Designing a minibinder against a molybdopterin synthase sulfur carrier subunit

How does a small helical protein hold on to a surface that is partly oily and partly polar? Our site, on the molybdopterin synthase sulfur carrier subunit from Chloroflexota, sets aromatic and aliphatic side chains among charged groups and exposed backbone. Covering the former sheds water favorably, while covering the latter costs energy unless the binder supplies new partners.

The target sequence is MDDHINLTVEFYGTSRQAADTSQLNIEIPSDNSVLWSDITTTLLEKLPGLAGKVIEVGSGCLVSSYAINLNGRHFINQEKTAFKDGDVLIIVPSMAGG

The starting binder, 80 residues long, is DDEKELEEAIERVLLLIIMMLRQARKNEDVDVEKYEDQIDALRAEIKAELKKKKSDREKINILNQYYEKLKAFMKEILKQ

Every structure and outcome here is a model's prediction, and experiments might show something different.

The binder's first helix lies across the target's Phe75, Ile90, Val92 and Tyr12, while its second reaches the target's Arg16 and the loop around Met95. Each design is made from, and compared with, the best design so far.

Q: Is E33D harmful or helpful to the complex?

A: Neither; it is predicted to be roughly neutral. Glu33, on the binder's second helix, forms a salt bridge with the target's Arg16, which the shorter aspartate hardly reaches. Binder Lys47 also loses its hydrogen bond to the backbone of target Gly97. Neither link seems essential, and the starting design stays.

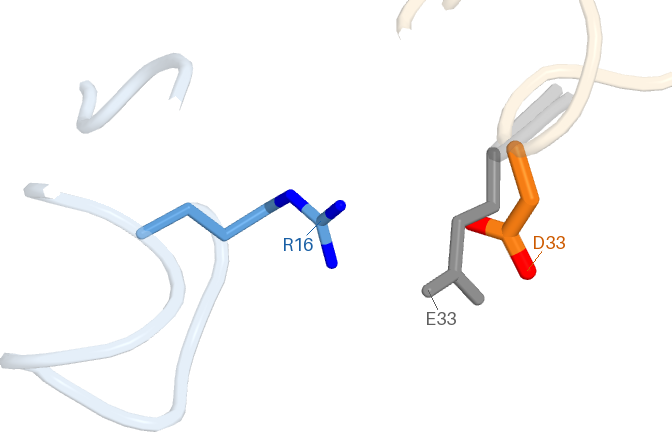
E33D near the target's Arg16, with the old side chain gray, the new one orange and target residues blue. Here and below, any dashes link polar atoms that lie close in one sampled model; the description keeps to bonds found in a majority of the models.

Q: Does E33K/R43L tend to improve or spoil binding?

A: It is predicted to spoil it. Binder Lys33 puts a positive charge beside the target's Arg16. Further along that helix, Leu43 keeps the arginine's contacts with target Pro93 and Met95 but cannot hydrogen-bond to the Ser94 backbone. Other contacts come and go, and we cannot divide the blame between the mutations.

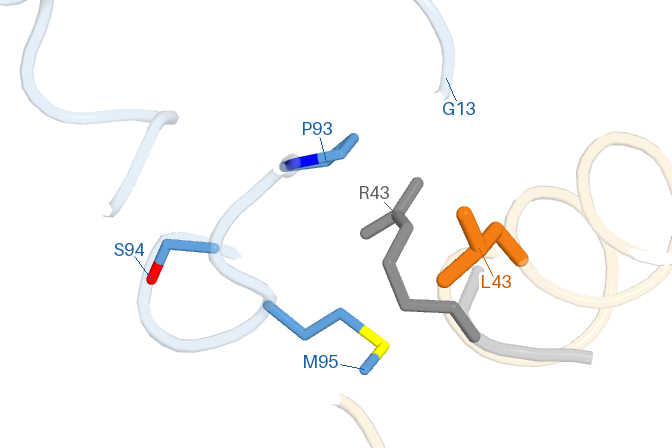
R43L with the target's Gly13, Pro93, Ser94 and Met95.

Q: Would E36M hurt how this binder sticks?

A: Yes, it is predicted to hurt badly. Glu36, on the binder's second helix, rests against the target's Tyr12 and pairs with Arg16. Methionine offers a flexible chain without the charge, and no reliable pose emerges.

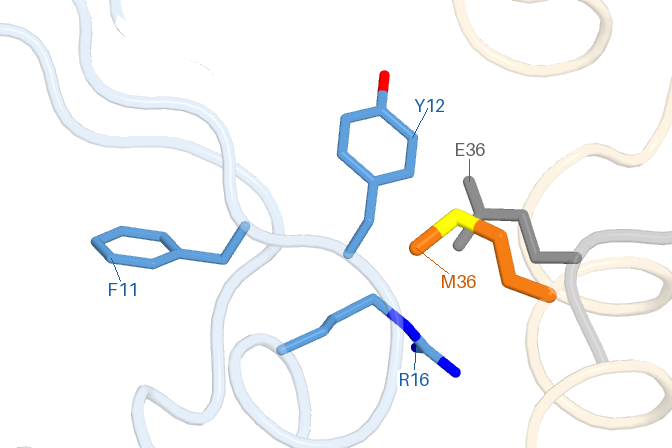
E36M with the target's Phe11, Tyr12 and Arg16.

Q: Does E33Q reduce the binder's affinity?

A: No, predicted affinity stays about level. The neutral glutamine gives up the salt bridge to target Arg16, and binder Lys47 again lets go of Gly97. The charge at position 33 appears dispensable. We keep the starting design.

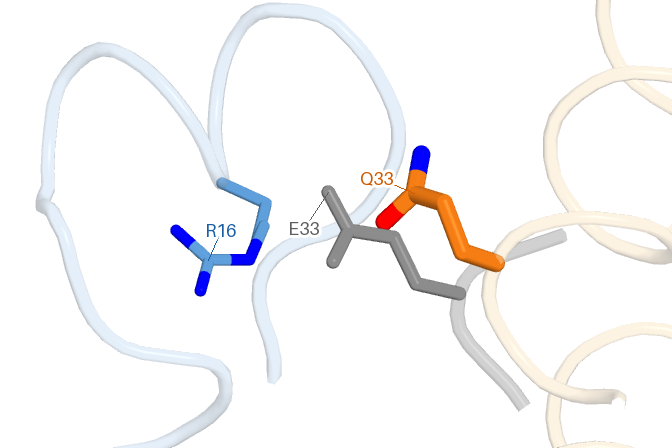
E33Q near the target's Arg16.

Q: Is E36K harmful or helpful?

A: Very harmful, in the prediction. Lysine reverses the charge that paired with the target's Arg16, and the binder has no dependable placement. Repulsion is plausible, but uncharged methionine also fares badly, so losing the acid may be enough.

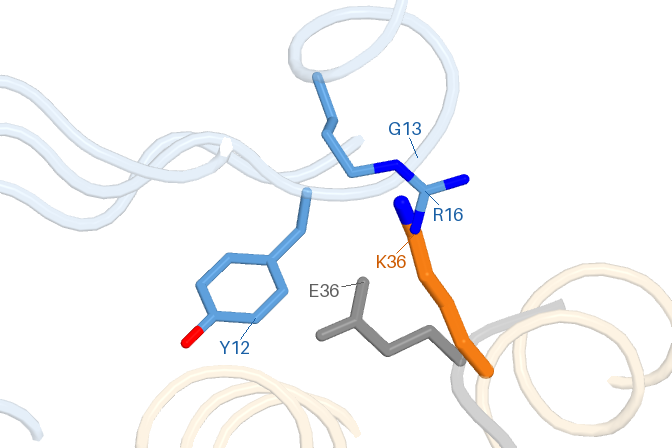
E36K laid onto the earlier design's pose, with the target's Tyr12, Gly13 and Arg16.

Q: Does L15E/R22H improve or spoil binding?

A: It is expected to spoil it severely. On the binder's first helix, Leu15 touches the target's Phe75, while Arg22 pairs with Glu10 and leans on Ile90. The mutations put a charge by an aromatic ring and swap the long cation for a shorter, mostly neutral histidine. No trustworthy pose results, and either could be responsible.

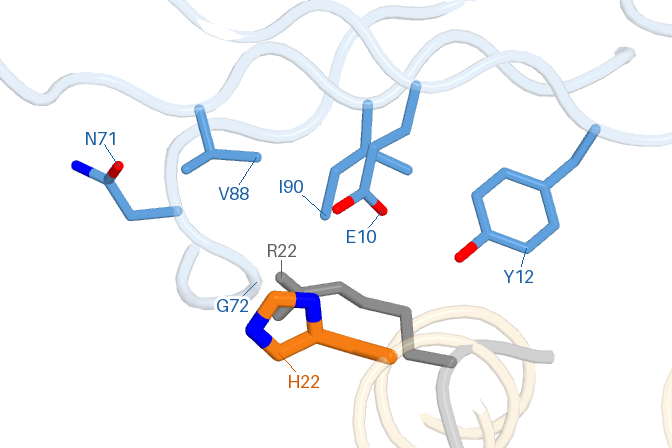
R22H with the target's Glu10, Tyr12, Asn71, Gly72, Val88 and Ile90.

Q: Would L15N hurt binding?

A: Yes, it is predicted to hurt. The binder trades leucine's contact with target Phe75 for a hydrogen bond to Asn69. One polar link apparently does not repay the lost packing.

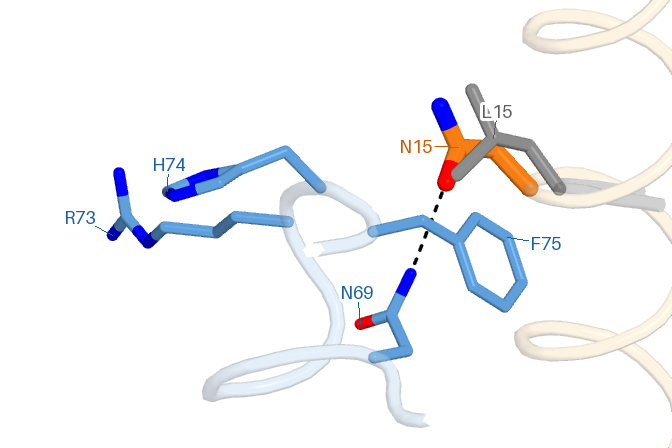
L15N with the target's Asn69, Arg73, His74 and Phe75.

Q: Does E36V reduce affinity?

A: Yes, computed affinity falls sharply. Valine is short, branched and uncharged, unable to replace glutamate's pairing with the target's Arg16, and the pose is again uncertain. With three different replacements faring so poorly, the acid looks like the important feature.

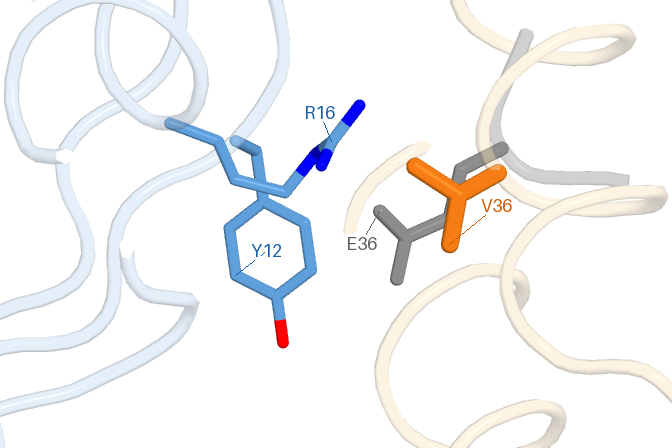
E36V with the target's Tyr12 and Arg16.

Q: Is L15Q harmful or helpful to the complex?

A: Helpful, the prediction says. Binder Gln15 gives up leucine's contact with target Phe75, but hydrogen-bonds to Asn69 and the Gly72 backbone and lies against Arg73. It is one carbon longer than asparagine, and that reach probably lets its amide satisfy more partners. Binder Arg22 also gains contact with Tyr12, while the Lys47 bond to Gly97 goes. This becomes the best design so far.

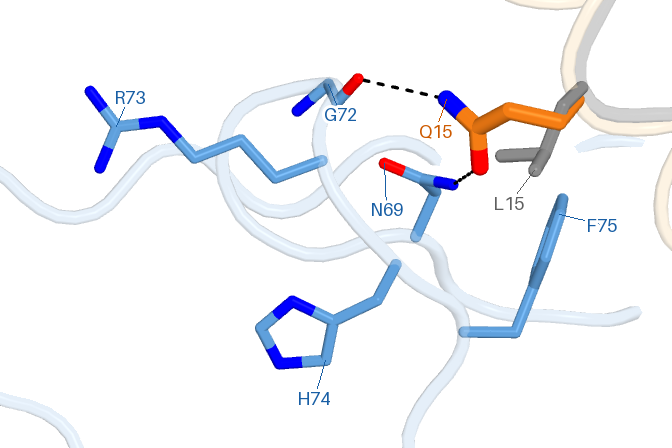
L15Q with the target's Asn69, Gly72, Arg73, His74 and Phe75.

Q: Does R22V tend to improve or spoil binding?

A: It is predicted to spoil it greatly. Binder Arg22 forms a salt bridge with the target's Glu10 and lays its chain on Tyr12 and Ile90. Valine loses the bridge and only grazes the other two. New contacts elsewhere, including a salt bridge from binder Asp37 to Arg16, do not compensate. Length and charge both probably matter here.

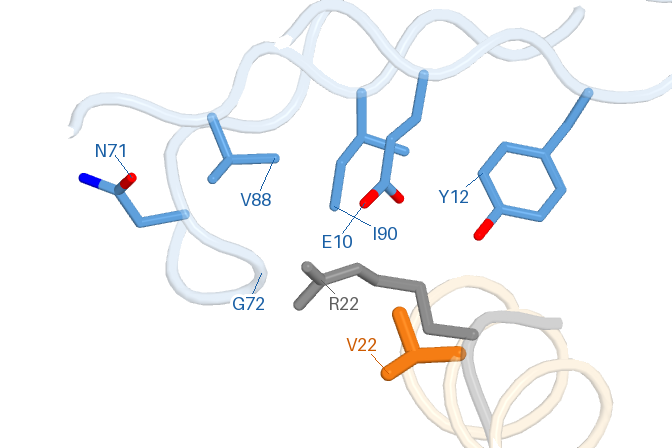
R22V with the target's Glu10, Tyr12, Asn71, Gly72, Val88 and Ile90.

Q: Would L50I hurt how the binder sticks?

A: No, we expect no real effect. Leu50, on the binder's second helix, only brushes the target's Met95, and isoleucine makes no lasting contact. There seems little to lose at this fringe, and leucine stays.

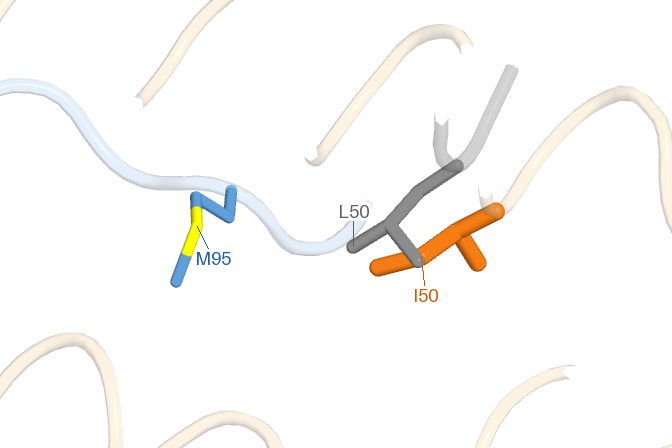
L50I near the target's Met95.

Q: Does I10V/E36A reduce affinity?

A: Yes, predicted affinity drops steeply. Binder position 10, on the first helix, just skims the target's Met95 with either side chain. Ala36 loses both Tyr12 and Arg16, and binder Lys47 leaves Met95, though Arg25 gains a hydrogen bond to Tyr12. Earlier designs make the lost glutamate the likelier cause, but this pair cannot prove it.

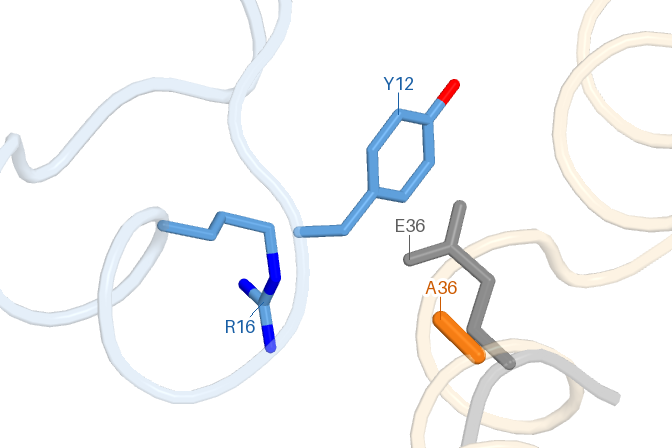
E36A with the target's Tyr12 and Arg16.

Q: Is I18V/A44V harmful or helpful?

A: It is computed to be helpful. Val18, on the binder's first helix, touches the same target residues as isoleucine: Asn69, Phe75, Ile90 and Val92. Position 44, on the second helix, has no stable contact before or after. The contacts do not explain the gain, and neither mutation can take sole credit. Both enter the best design so far.

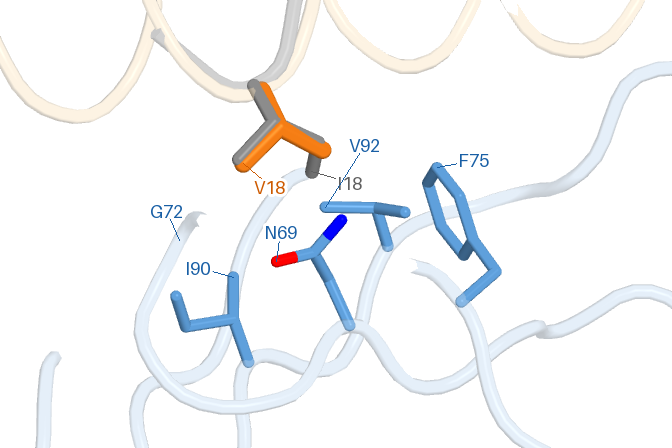
I18V with the target's Asn69, Gly72, Phe75, Ile90 and Val92.

Q: Does E11K improve or spoil binding?

A: It seems to do neither, as modelled. Position 11, on the binder's first helix, makes no persistent target contact with either charge, which may explain the indifference. Binder Glu36 slips off the target's Tyr12 at no evident cost. We keep Glu11.

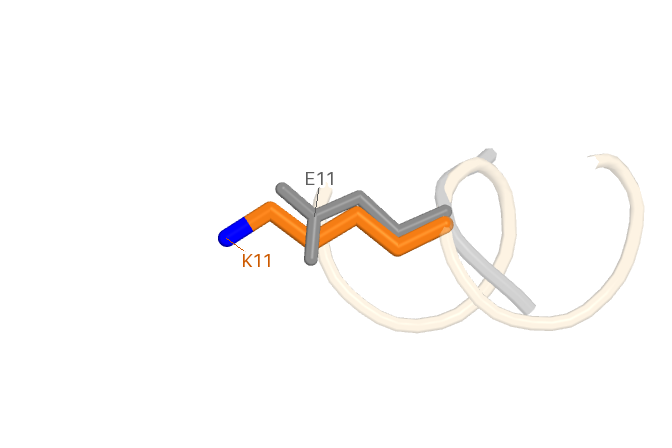
E11K, with no target residue close enough to be drawn.

Q: Would L21S hurt binding?

A: No, the predicted effect is negligible. Leu21, on the binder's first helix, sits against the target's Tyr12, and the small, polar serine still does. A large hydrophobe seems unnecessary, but with nothing gained, leucine stays.

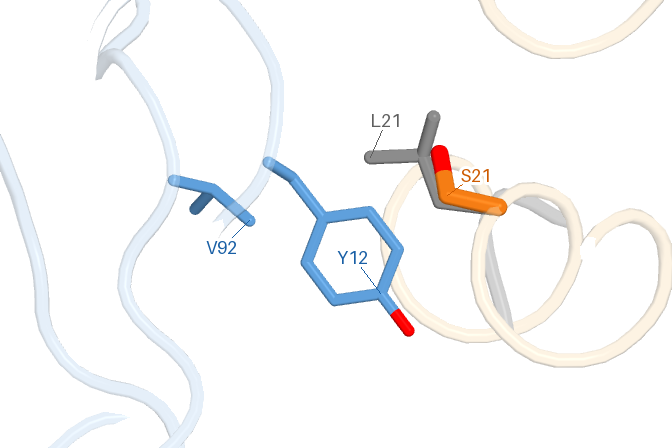
L21S with the target's Tyr12 and Val92.

Q: Does V18I/E36R reduce affinity?

A: Yes, by a large predicted margin. Binder Val18 sits on the target's hydrophobic patch and Glu36 against Tyr12; with the mutations, no credible pose remains. Isoleucine was workable in earlier designs, so suspicion falls on the arginine, although the two effects are not separated.

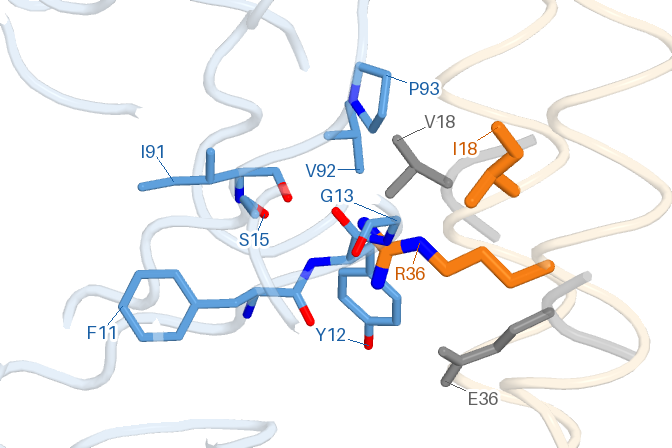
V18I/E36R laid onto the earlier design's pose, with target residues including Phe11, Tyr12, Val92 and Pro93.

Q: Is L14G harmful or helpful to the complex?

A: Helpful, by prediction. Leu14, on the binder's first helix, packs against the target's Phe75 and Met95, which glycine scarcely touches. However, binder Glu11 now meets Phe75, and Gln15 rests on Arg73 and adds a hydrogen bond to the His74 backbone, while Glu36 leaves Tyr12. Removing bulk may let the helix settle closer, outweighing glycine's usual cost to helix stability. The mutation is kept.

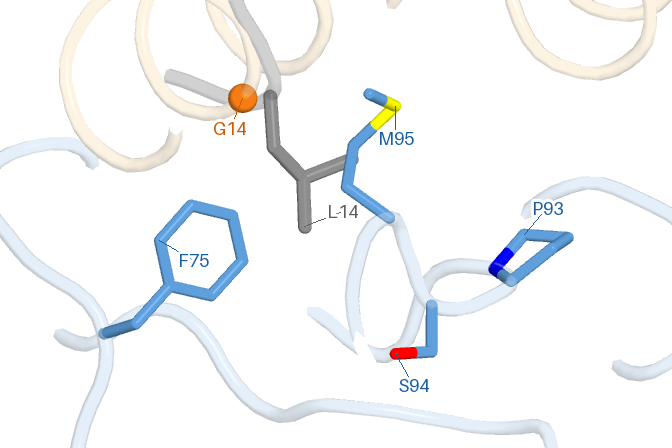
L14G with the target's Phe75, Pro93, Ser94 and Met95.

The best design overall carries L14G/L15Q/I18V/A44V. It is predicted to bind far better than the start, with a confidently modelled interface.

Its sequence is DDEKELEEAIERVGQLIVMMLRQARKNEDVDVEKYEDQIDALRVEIKAELKKKKSDREKINILNQYYEKLKAFMKEILKQ

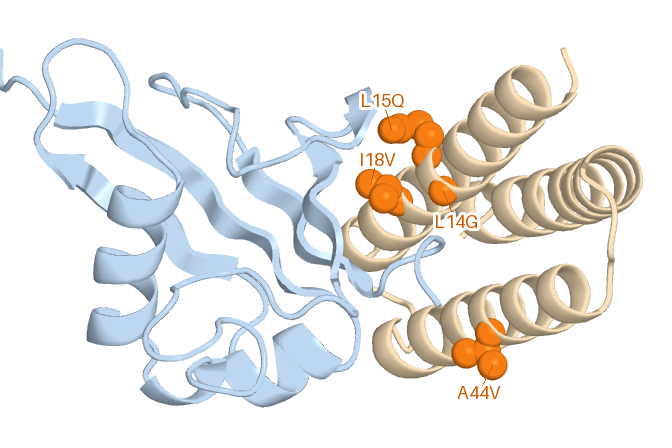
The whole final complex, with the target pale blue, the binder pale orange and side chains that differ from the start as orange spheres.

So what does this target want? The predictions favor a compact hydrophobe at binder position 18 over the target's Phe75, Ile90 and Val92, glycine over leucine at 14, and a glutamine at 15 long enough to reach Asn69 and the nearby backbone. They favor a long cation at 22, paired with the target's Glu10. The binder's Arg25 and Arg43 hydrogen-bond to target backbone, and its Ile17, Arg43, Ile46 and Lys47 surround Met95, though none of these is mutated alone.

The predictions also favor keeping binder Glu36. It makes no steady contact in the final model, so its role is not fully explained, yet every design replacing it fares far worse. Binder positions 11, 21, 33 and 50 tolerate the single mutations tried. The things to avoid are removing the acid at 36, trading the arginine at 22 for a short neutral side chain, and shortening the amide at 15.